# Substitutions in a minibinder against cytochrome c6

The target is cytochrome c6: MKTLLTILALTLVTLTTWLSTPAFAADIADGAKVFSANCAACHMGGGNVVMANKTLKKEALEQFGMNSADAIMYQVQNGKNAMPAFGGRLSEAQIENVAAYVLDQSSKNWAG

The starting binder is: DDEEKEKAATKFMQKMFELKRLAKAAGGDPDATAVLREQARKIGKESDFVNKDLFEKFLDKFFSQ

The predicted pose of the binder on its target:
Amino acid sequence: MKTLLTILALTLVTLTTWLSTPAFAADIADGAKVFSANCAACHMGGGNVVMANKTLKKEALEQFGMNSADAIMYQVQNGKNAMPAFGGRLSEAQIENVAAYVLDQSSKNWAG
Amino acid sequence: DDEEKEKAATKFMQKMFELKRLAKAAGGDPDATAVLREQARKIGKESDFVNKDLFEKFLDKFFSQ
Repeated sequence: MKTLLTILALTLVTLTTWLSTPAFAADIADGAKVFSANCAACHMGGGNVVMANKTLKKEALEQFGMNSADAIMYQVQNGKNAMPAFGGRLSEAQIENVAAYVLDQSSKNWAG
Repeated sequence: DDEEKEKAATKFMQKMFELKRLAKAAGGDPDATAVLREQARKIGKESDFVNKDLFEKFLDKFFSQ
């Protein structure tokens, strides 16, 4: 009885520690800093100075197939046409964080 | 069409980065930076694909880095 209860308690503790592993989520506050330092010159307010129709607003992201973290991360890392590549200058975490920031802001129409 | 606009946008940004490189090579001299920023402003005003509403803010941030 006591040894079975002790084994069950130990297994429950170890199981809960495995189920309670911290979820690694993008850091939107860091993404905002990355955006301000690297992207805002061209993308201020979710716009696009150079290609006025290719904004970071939700509707434009959907129209151009950019409404996903993976698509935004790929373009930030590799660049495209007038947009420079950042893969040698930003860490993968910074690229993930800025992509999450862009999606968060696009869902709020860049209202802050 | 869109492909021609993208080529023009690419050339435009190549010129913007060239002007920024020249401003940095001048050691951040405010007079040299002002001349190069005015050159960038003229090029942007002559472009028909540039977002005119955002362009002045772009110049401020782009040449301040």

Nothing here is measured; all structures and binding effects are computational predictions.

## The binder's loop and flanking helices

The Phe49→Gln + Phe55→Tyr variant is predicted to bind more strongly than the starting binder, which cannot be placed reliably on the target. Gln49, in the binder's loop, now rests against target Met51 and forms a backbone-to-backbone hydrogen bond with Ala52. Tyr55, in helix 3, lies against target Val49. Either substitution could be responsible, and both enter the parent sequence, the best design so far, from which each new variant is made.

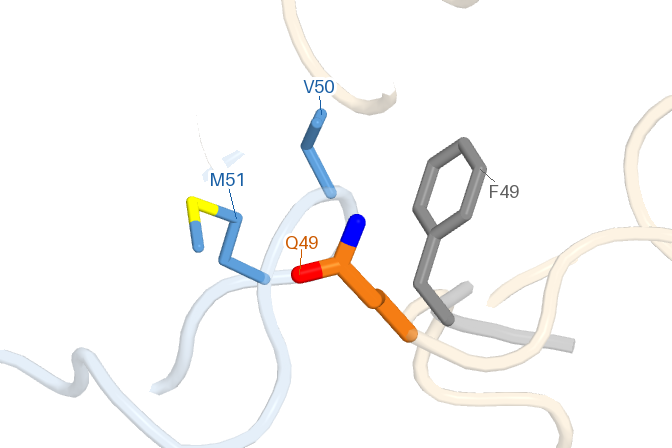
Phe49→Gln near target Val50 and Met51, with the old side chain gray, the new one orange and target residues blue. In every panel, a dashed line is a polar contact in that particular model; a bond that most other predictions lack is treated as absent in the text.

For Thr10→Val + Lys61→Ile, the predicted binding outlook is positive. In helix 1, Thr10 touches target Asn81, whereas Val10 also reaches Ala82. In helix 3, Ile61 meets target Ala41 as lysine does. Nonpolar side chains plausibly suit these alanines better, although the effects cannot be separated. Both substitutions are kept.

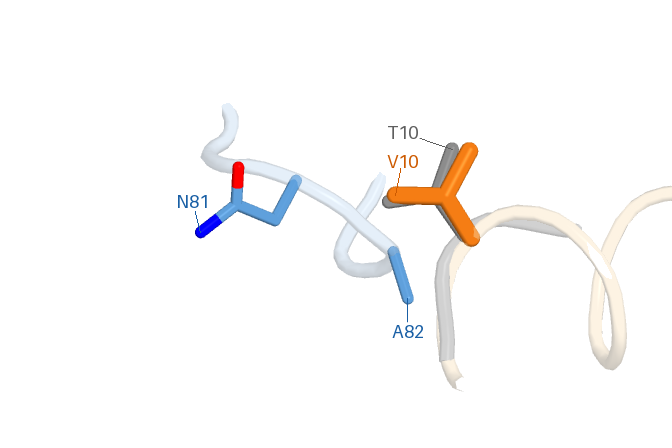
Thr10→Val beside target Asn81 and Ala82.

The computed call on Phe17→Met + Gln39→Glu + Glu46→Lys + Asn51→Asp is favorable. Binder positions 17, 39 and 46 make no lasting target contact before or after. Asp51, in the loop, keeps asparagine's backbone hydrogen bond with target Val49 and its packing against Val49 and Ala52. The contacts do not explain the gain, but all four substitutions carry forward.

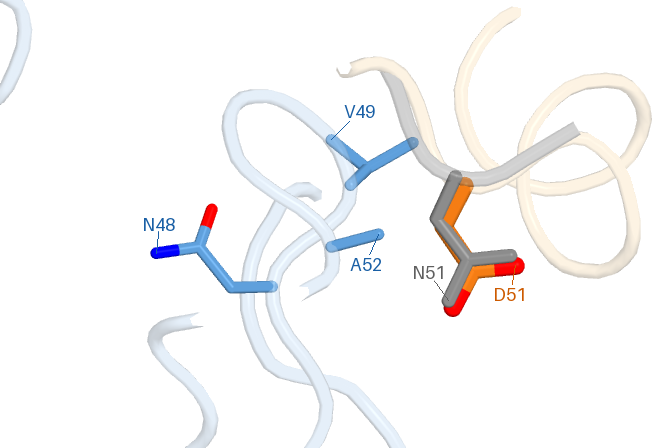
Asn51→Asp with target Asn48, Val49 and Ala52.

## Helix 1 near target Met51, Lys54 and Asn81

As a result of Glu6→Gln + Val10→Arg, predicted affinity decreases. Gln6 still touches target Met51 and hydrogen-bonds to Asn81 but, being neutral, loses glutamate's salt bridge with target Lys54. Arg10 gains a hydrogen bond to Asn81 and gives up packing on Ala82. Binder Asp2 picks up a salt bridge with Lys54, apparently without making up the difference. Neither substitution is kept.

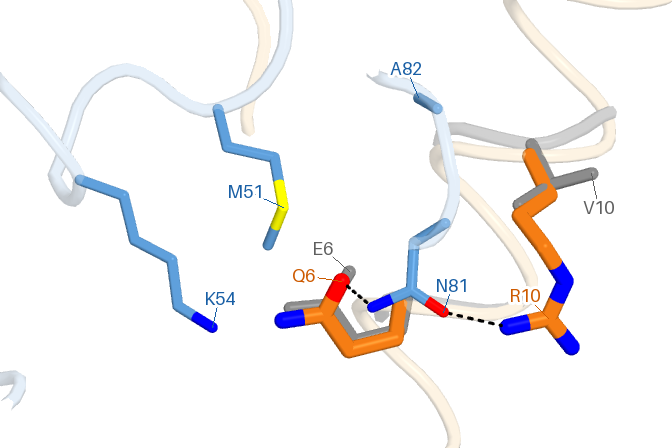
Glu6→Gln + Val10→Arg with target Met51, Lys54, Asn81 and Ala82.

If Lys5→Glu + Asp29→Ser is tested, it is expected to come out behind the parent sequence. Lys5 only grazes target Met51, and Glu5 grazes Met51 and Asn53. Binder position 29, in a loop, has no stable contact either way. Such faint contacts leave the decline unexplained, and the parent sequence stands.

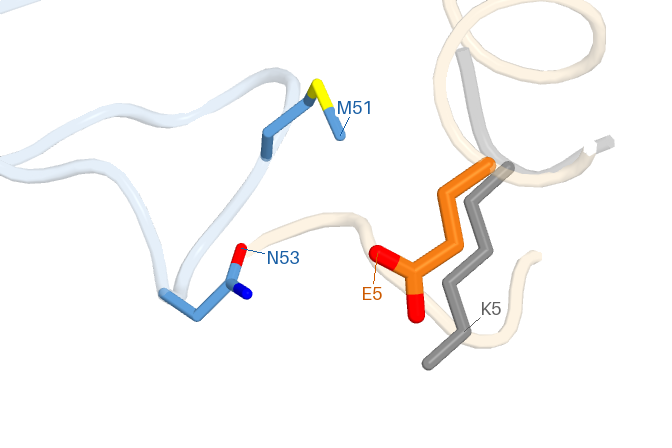
Lys5→Glu near target Met51 and Asn53.

## Helix 3 and the loop along target Ala41 to Ala52

After Leu22→Lys + Leu54→Asn + Tyr55→Phe + Ile61→Met, the binder is predicted to hold the target about as tightly as the parent sequence does. Binder position 22 stays out of the interface. Asn54 loses leucine's contact with target Gly47 and only brushes Val49, while Phe55 touches Val49 more lightly than tyrosine does. The longer Met61 extends beyond target Ala41 to Ala40 and Met44. Gains and losses may cancel, and the variant is not adopted.

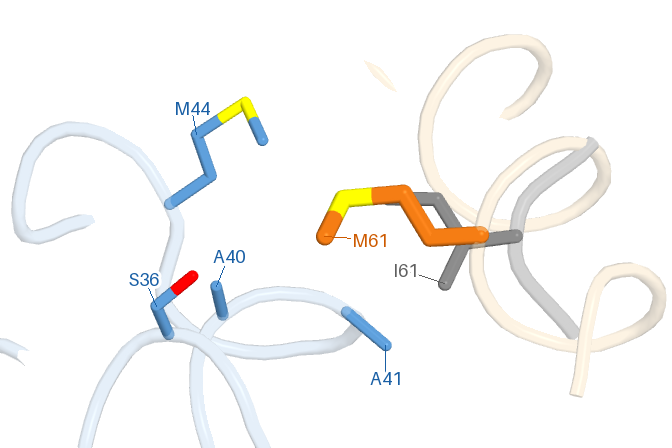
Ile61→Met with target Ser36, Ala40, Ala41 and Met44.

The Lys7→Arg + Tyr55→Leu variant is predicted to bind more strongly. Neither residue at binder position 7 engages the target steadily, and Leu55 only skims target Val49, where tyrosine packs. Elsewhere, binder Lys5 settles against target Met51. A small shift in seating might help, but the substituted residues' own contacts do not explain the improvement. Both join the parent sequence.

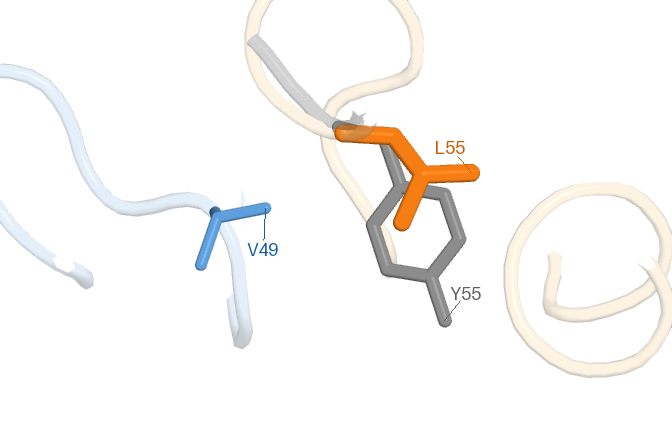
Tyr55→Leu beside target Val49.

For Val50→Ile + Ile61→Phe, the modelled binding outlook is negative. In the binder's loop, Ile50 packs against target Val49 and Val50, which valine only brushes, and binder Ala9 also gains contact with target Val50. Phe61 still meets target Ala41, but binder Phe58 loses its contact there. The rigid new ring may crowd its neighbor, about a helical turn away. The variant is dropped.

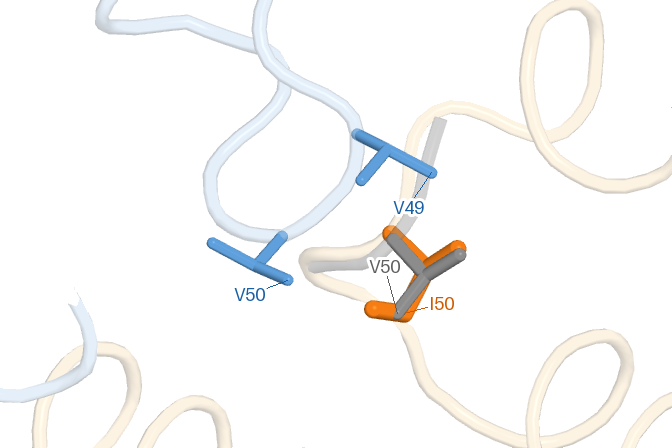
Binder Val50→Ile against target Val49 and Val50.

The computed call on Asp2→Glu + Lys5→Leu + Gly44→Ala + Leu54→Asn is strongly unfavorable. Binder positions 2 and 44 have no lasting contacts before or after, and Leu5 touches target Met51 less than lysine does. Leu54 covers target Gly47, Asn48 and Val49, whereas polar Asn54 disengages. The binder's loop also loses its backbone hydrogen bonds and its packing on target Met51, although Ile61 gains target Ala40.

Asn54 also appears in the earlier neutral variant, so any cost seems to depend on context, perhaps because Leu54 now covers more surface. None of these substitutions is kept.

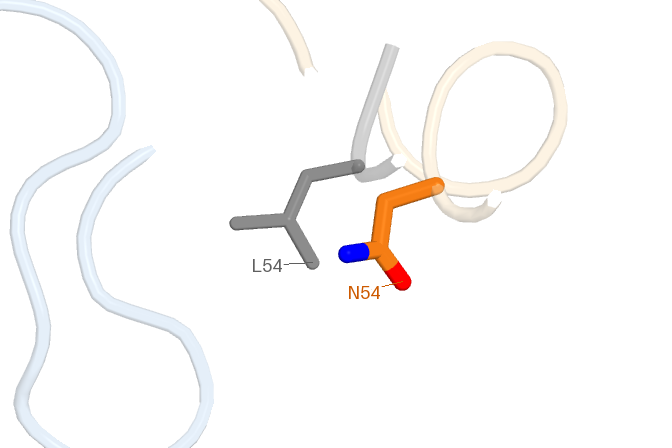
Leu54→Asn, with the old binder laid onto the new pose and no target residue close enough to draw.

## Both sides of target Val49 to Ala52

As a result of Met13→Arg + Asp51→Thr, predicted affinity falls sharply, and no dependable bound arrangement emerges. In the parent sequence, Met13 of helix 1 lies against target Val50 and Ala82, a nonpolar site probably ill suited to a charge. Branched threonine might also disturb the loop's backbone bond to target Val49. Either could be responsible, and both are discarded.

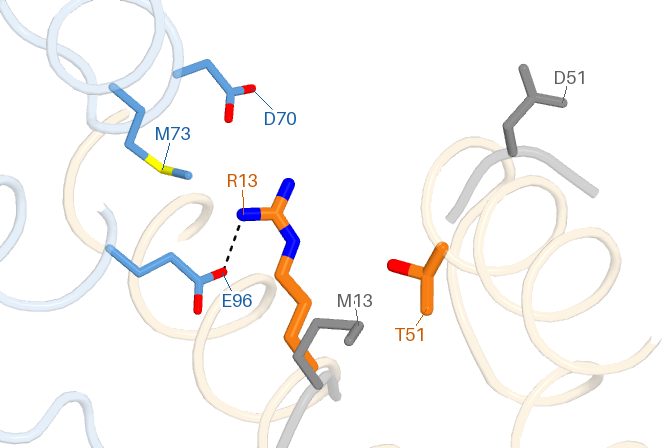
Met13→Arg + Asp51→Thr, with the old binder laid onto the new pose and target Asp70, Met73 and Glu96 drawn.

If Gln49→Phe + Asp51→Asn is tested, it is expected to trail the parent sequence. These returns to the starting residues preserve the loop's backbone hydrogen bonds and its packing on target Val49, Met51 and Ala52. Only binder Lys5 loses its contact with target Met51. The loop's contacts do not explain the decline, though it agrees with the earlier gains that include Gln49 and Asp51. Those residues stay.

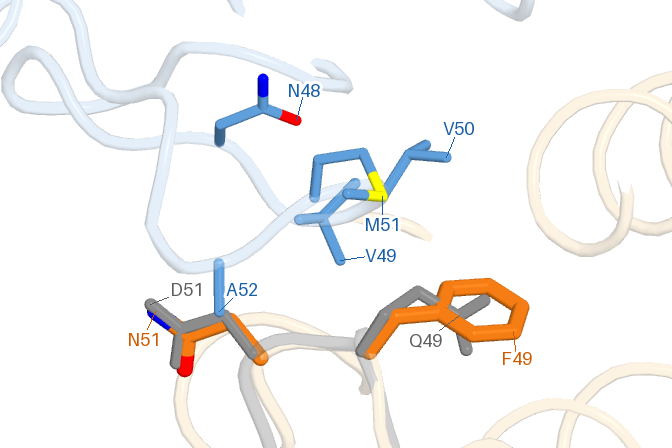
Gln49→Phe + Asp51→Asn along target Asn48 to Ala52.

After Ala9→Ile + Met13→Leu, the binder is predicted to hold the target far more loosely than the parent sequence does. Ala9 normally sits against target Met51, and Met13 against target Val50 and Ala82, but the variant has no convincing placement. Both replacements are hydrophobic, which suggests that shape matters: branched side chains may not fit where a small alanine or flexible methionine does. Neither is kept.

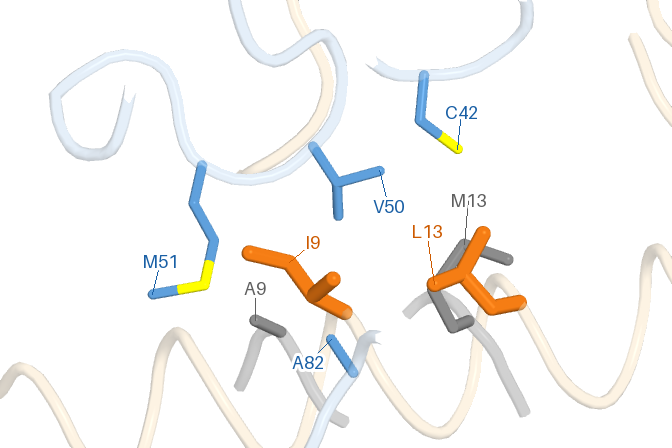
Ala9→Ile + Met13→Leu with target Cys42, Val50, Met51 and Ala82.

The Leu54→Trp + Phe58→Trp variant is predicted to bind much less strongly, and its position on the target becomes uncertain. In the parent sequence, Leu54 lies along target Gly47 to Val49, and Phe58 covers target Ala41, Cys42 and Val49. Bulky indole rings on adjacent helical turns may overfill this space. The variant is set aside.

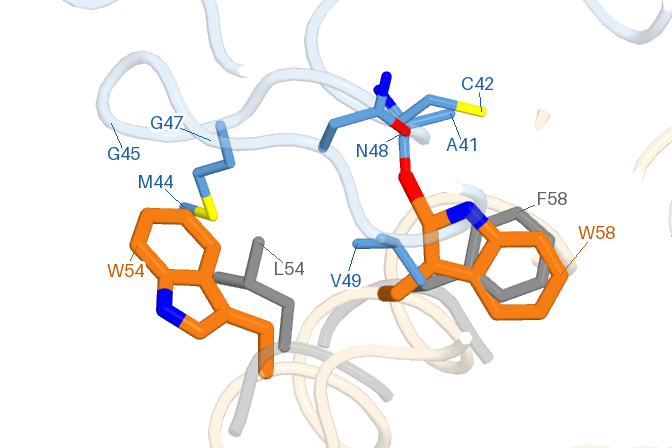
Leu54→Trp + Phe58→Trp with target Ala41, Cys42, Met44, Gly45 and Gly47 to Val49.

## Across the interface, from target Ala41 to Ala82

For Glu6→Ser + Asp51→Trp, the predicted binding outlook is strongly negative, with no reliable complex. Serine is short and uncharged, so it cannot reproduce the salt bridge from Glu6 to target Lys54 and may not reach Asn81. Tryptophan may be too large where Asp51 meets target Val49 and Ala52. The parent sequence is unchanged.

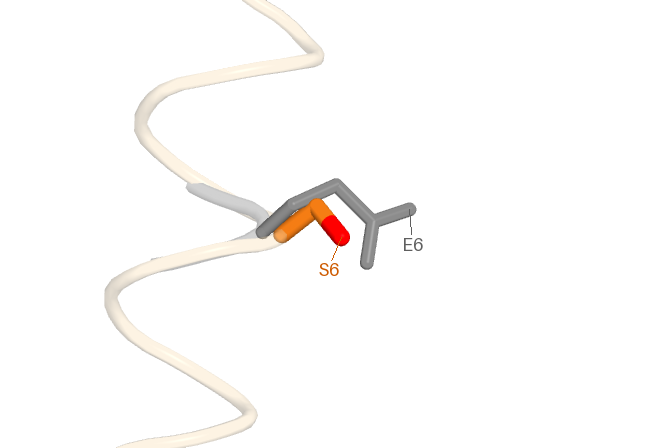
Glu6→Ser, with the old binder laid onto the new pose and no target residue near enough to show.

The computed call on Glu6→Gln + Met13→Leu + Gln49→Phe + Leu55→Trp is strongly unfavorable, and the binding geometry is unresolved. The variant removes the charge facing target Lys54, reshapes side chains that meet target Val50, Met51 and Ala82, and adds bulk beside target Val49. The first three substitutions each occur in other losing variants, but never alone, so blame cannot be assigned. None carries forward.

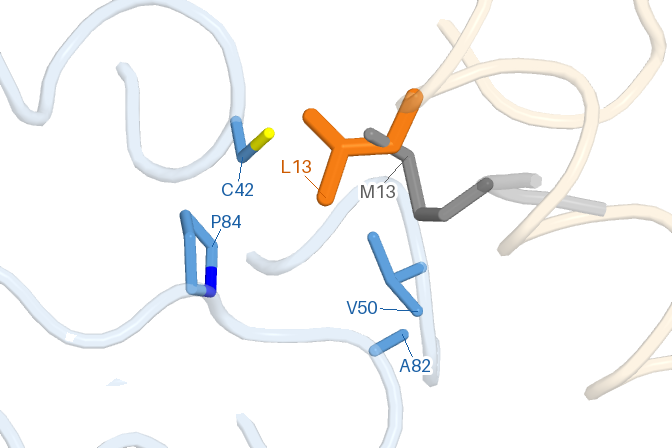
Met13→Leu with target Cys42, Val50, Ala82 and Pro84.

As a result of Asp51→Gln + Leu54→Ile, predicted affinity drops steeply, and the binder cannot be placed with confidence. Both original residues touch target Val49, with Asp51 also bonding to its backbone. Glutamine is longer and neutral, while isoleucine branches closer to the main chain, so even these modest changes may spoil a close fit. Both are rejected.

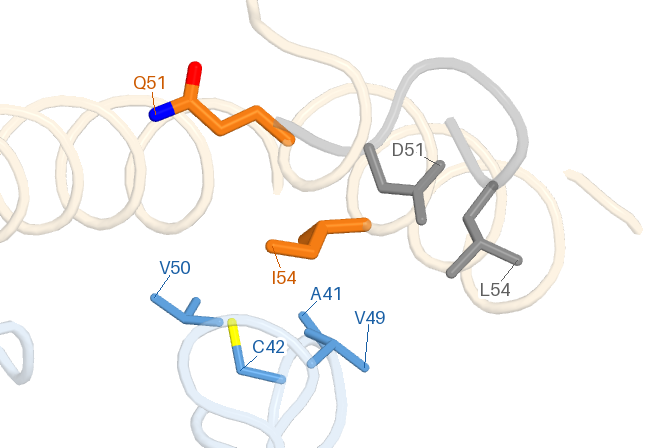
Asp51→Gln + Leu54→Ile, with the old binder laid onto the new pose and target Ala41, Cys42, Val49 and Val50 drawn.

If Leu54→Tyr + Phe58→Tyr is tested, it is expected to finish far behind the parent sequence. Tyr54 keeps contact with target Val49 but loses Gly47 and Asn48. Tyr58 retains phenylalanine's contacts with target Ala41, Cys42 and Val49, while bringing a hydroxyl to a largely nonpolar patch. Lost packing or a poorly satisfied hydroxyl could explain the drop. Neither substitution is kept.

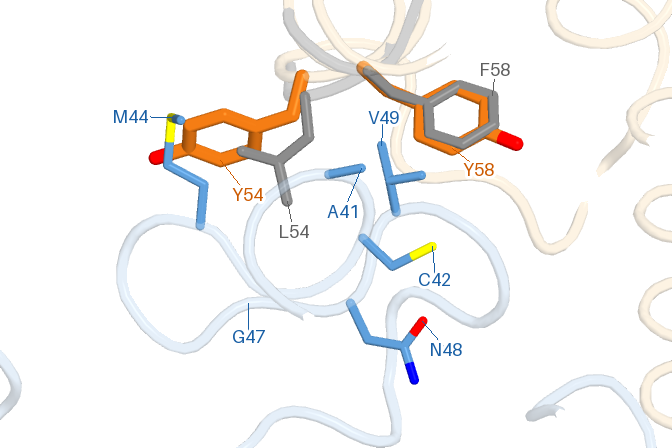
Leu54→Tyr + Phe58→Tyr with target Ala41, Cys42, Met44 and Gly47 to Val49.

After Arg7→Glu + Val10→Thr, the binder is predicted to hold the target more loosely than the parent sequence does. Binder position 7 still has no steady contact. Thr10 trades valine's packing on target Asn81 and Ala82 for a hydrogen bond to the Ala82 backbone. A preference for nonpolar packing fits every variant at position 10, although the charge reversal at position 7 may contribute. The parent sequence is retained.

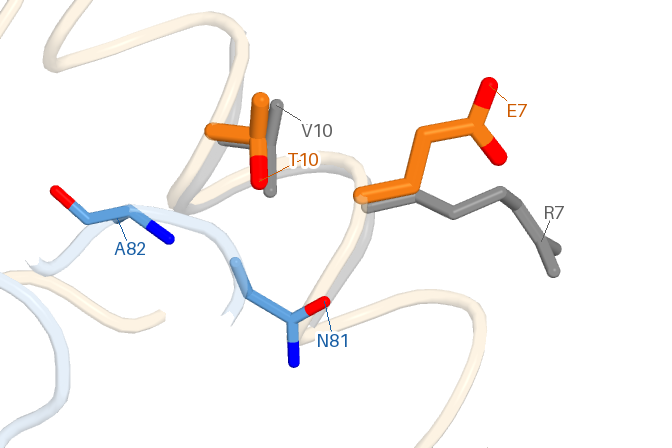
Arg7→Glu + Val10→Thr with target Asn81 and Ala82.

## The whole interface

The best design overall carries Lys7→Arg + Thr10→Val + Phe17→Met + Gln39→Glu + Glu46→Lys + Phe49→Gln + Asn51→Asp + Phe55→Leu + Lys61→Ile. It is predicted to bind far better than the starting binder, with a confidently modelled interface.

Its sequence is: DDEEKERAAVKFMQKMMELKRLAKAAGGDPDATAVLREEARKIGKKSDQVDKDLLEKFLDIFFSQ

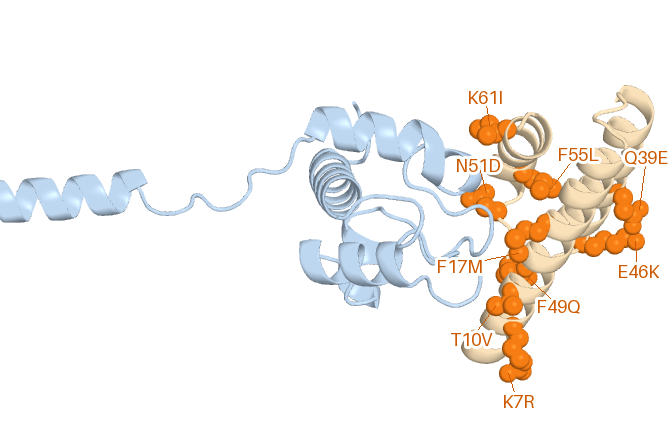
The final complex, with the target pale blue, the binder pale orange and side chains that differ from the start as orange spheres.

The predictions favor a binder that surrounds the target's loop from Val49 to Ala52. Binder Gln49 and Asp51 pair with its backbone. In helix 1, small Ala9, aromatic Phe12 and flexible Met13 cover target Val50 and Met51, assisted by Lys5. Compact, nonpolar Val10 meets target Asn81 and Ala82, and acidic Glu6 engages target Lys54 and Asn81. In helix 3, hydrophobic Leu54, Phe58 and Ile61 cover target Ala41, Cys42 and Gly47 to Val49, while Lys57 rests on target Met44.

The predictions disfavor removing the charge at binder position 6, placing polar residues at 10, reshaping 9 and 13, replacing Asp51, or enlarging 54 and 58. Because every variant combines substitutions, each of these preferences is an inference. Together they point to closely fitting side chains around intact backbone hydrogen bonds, with little to gain from extra bulk.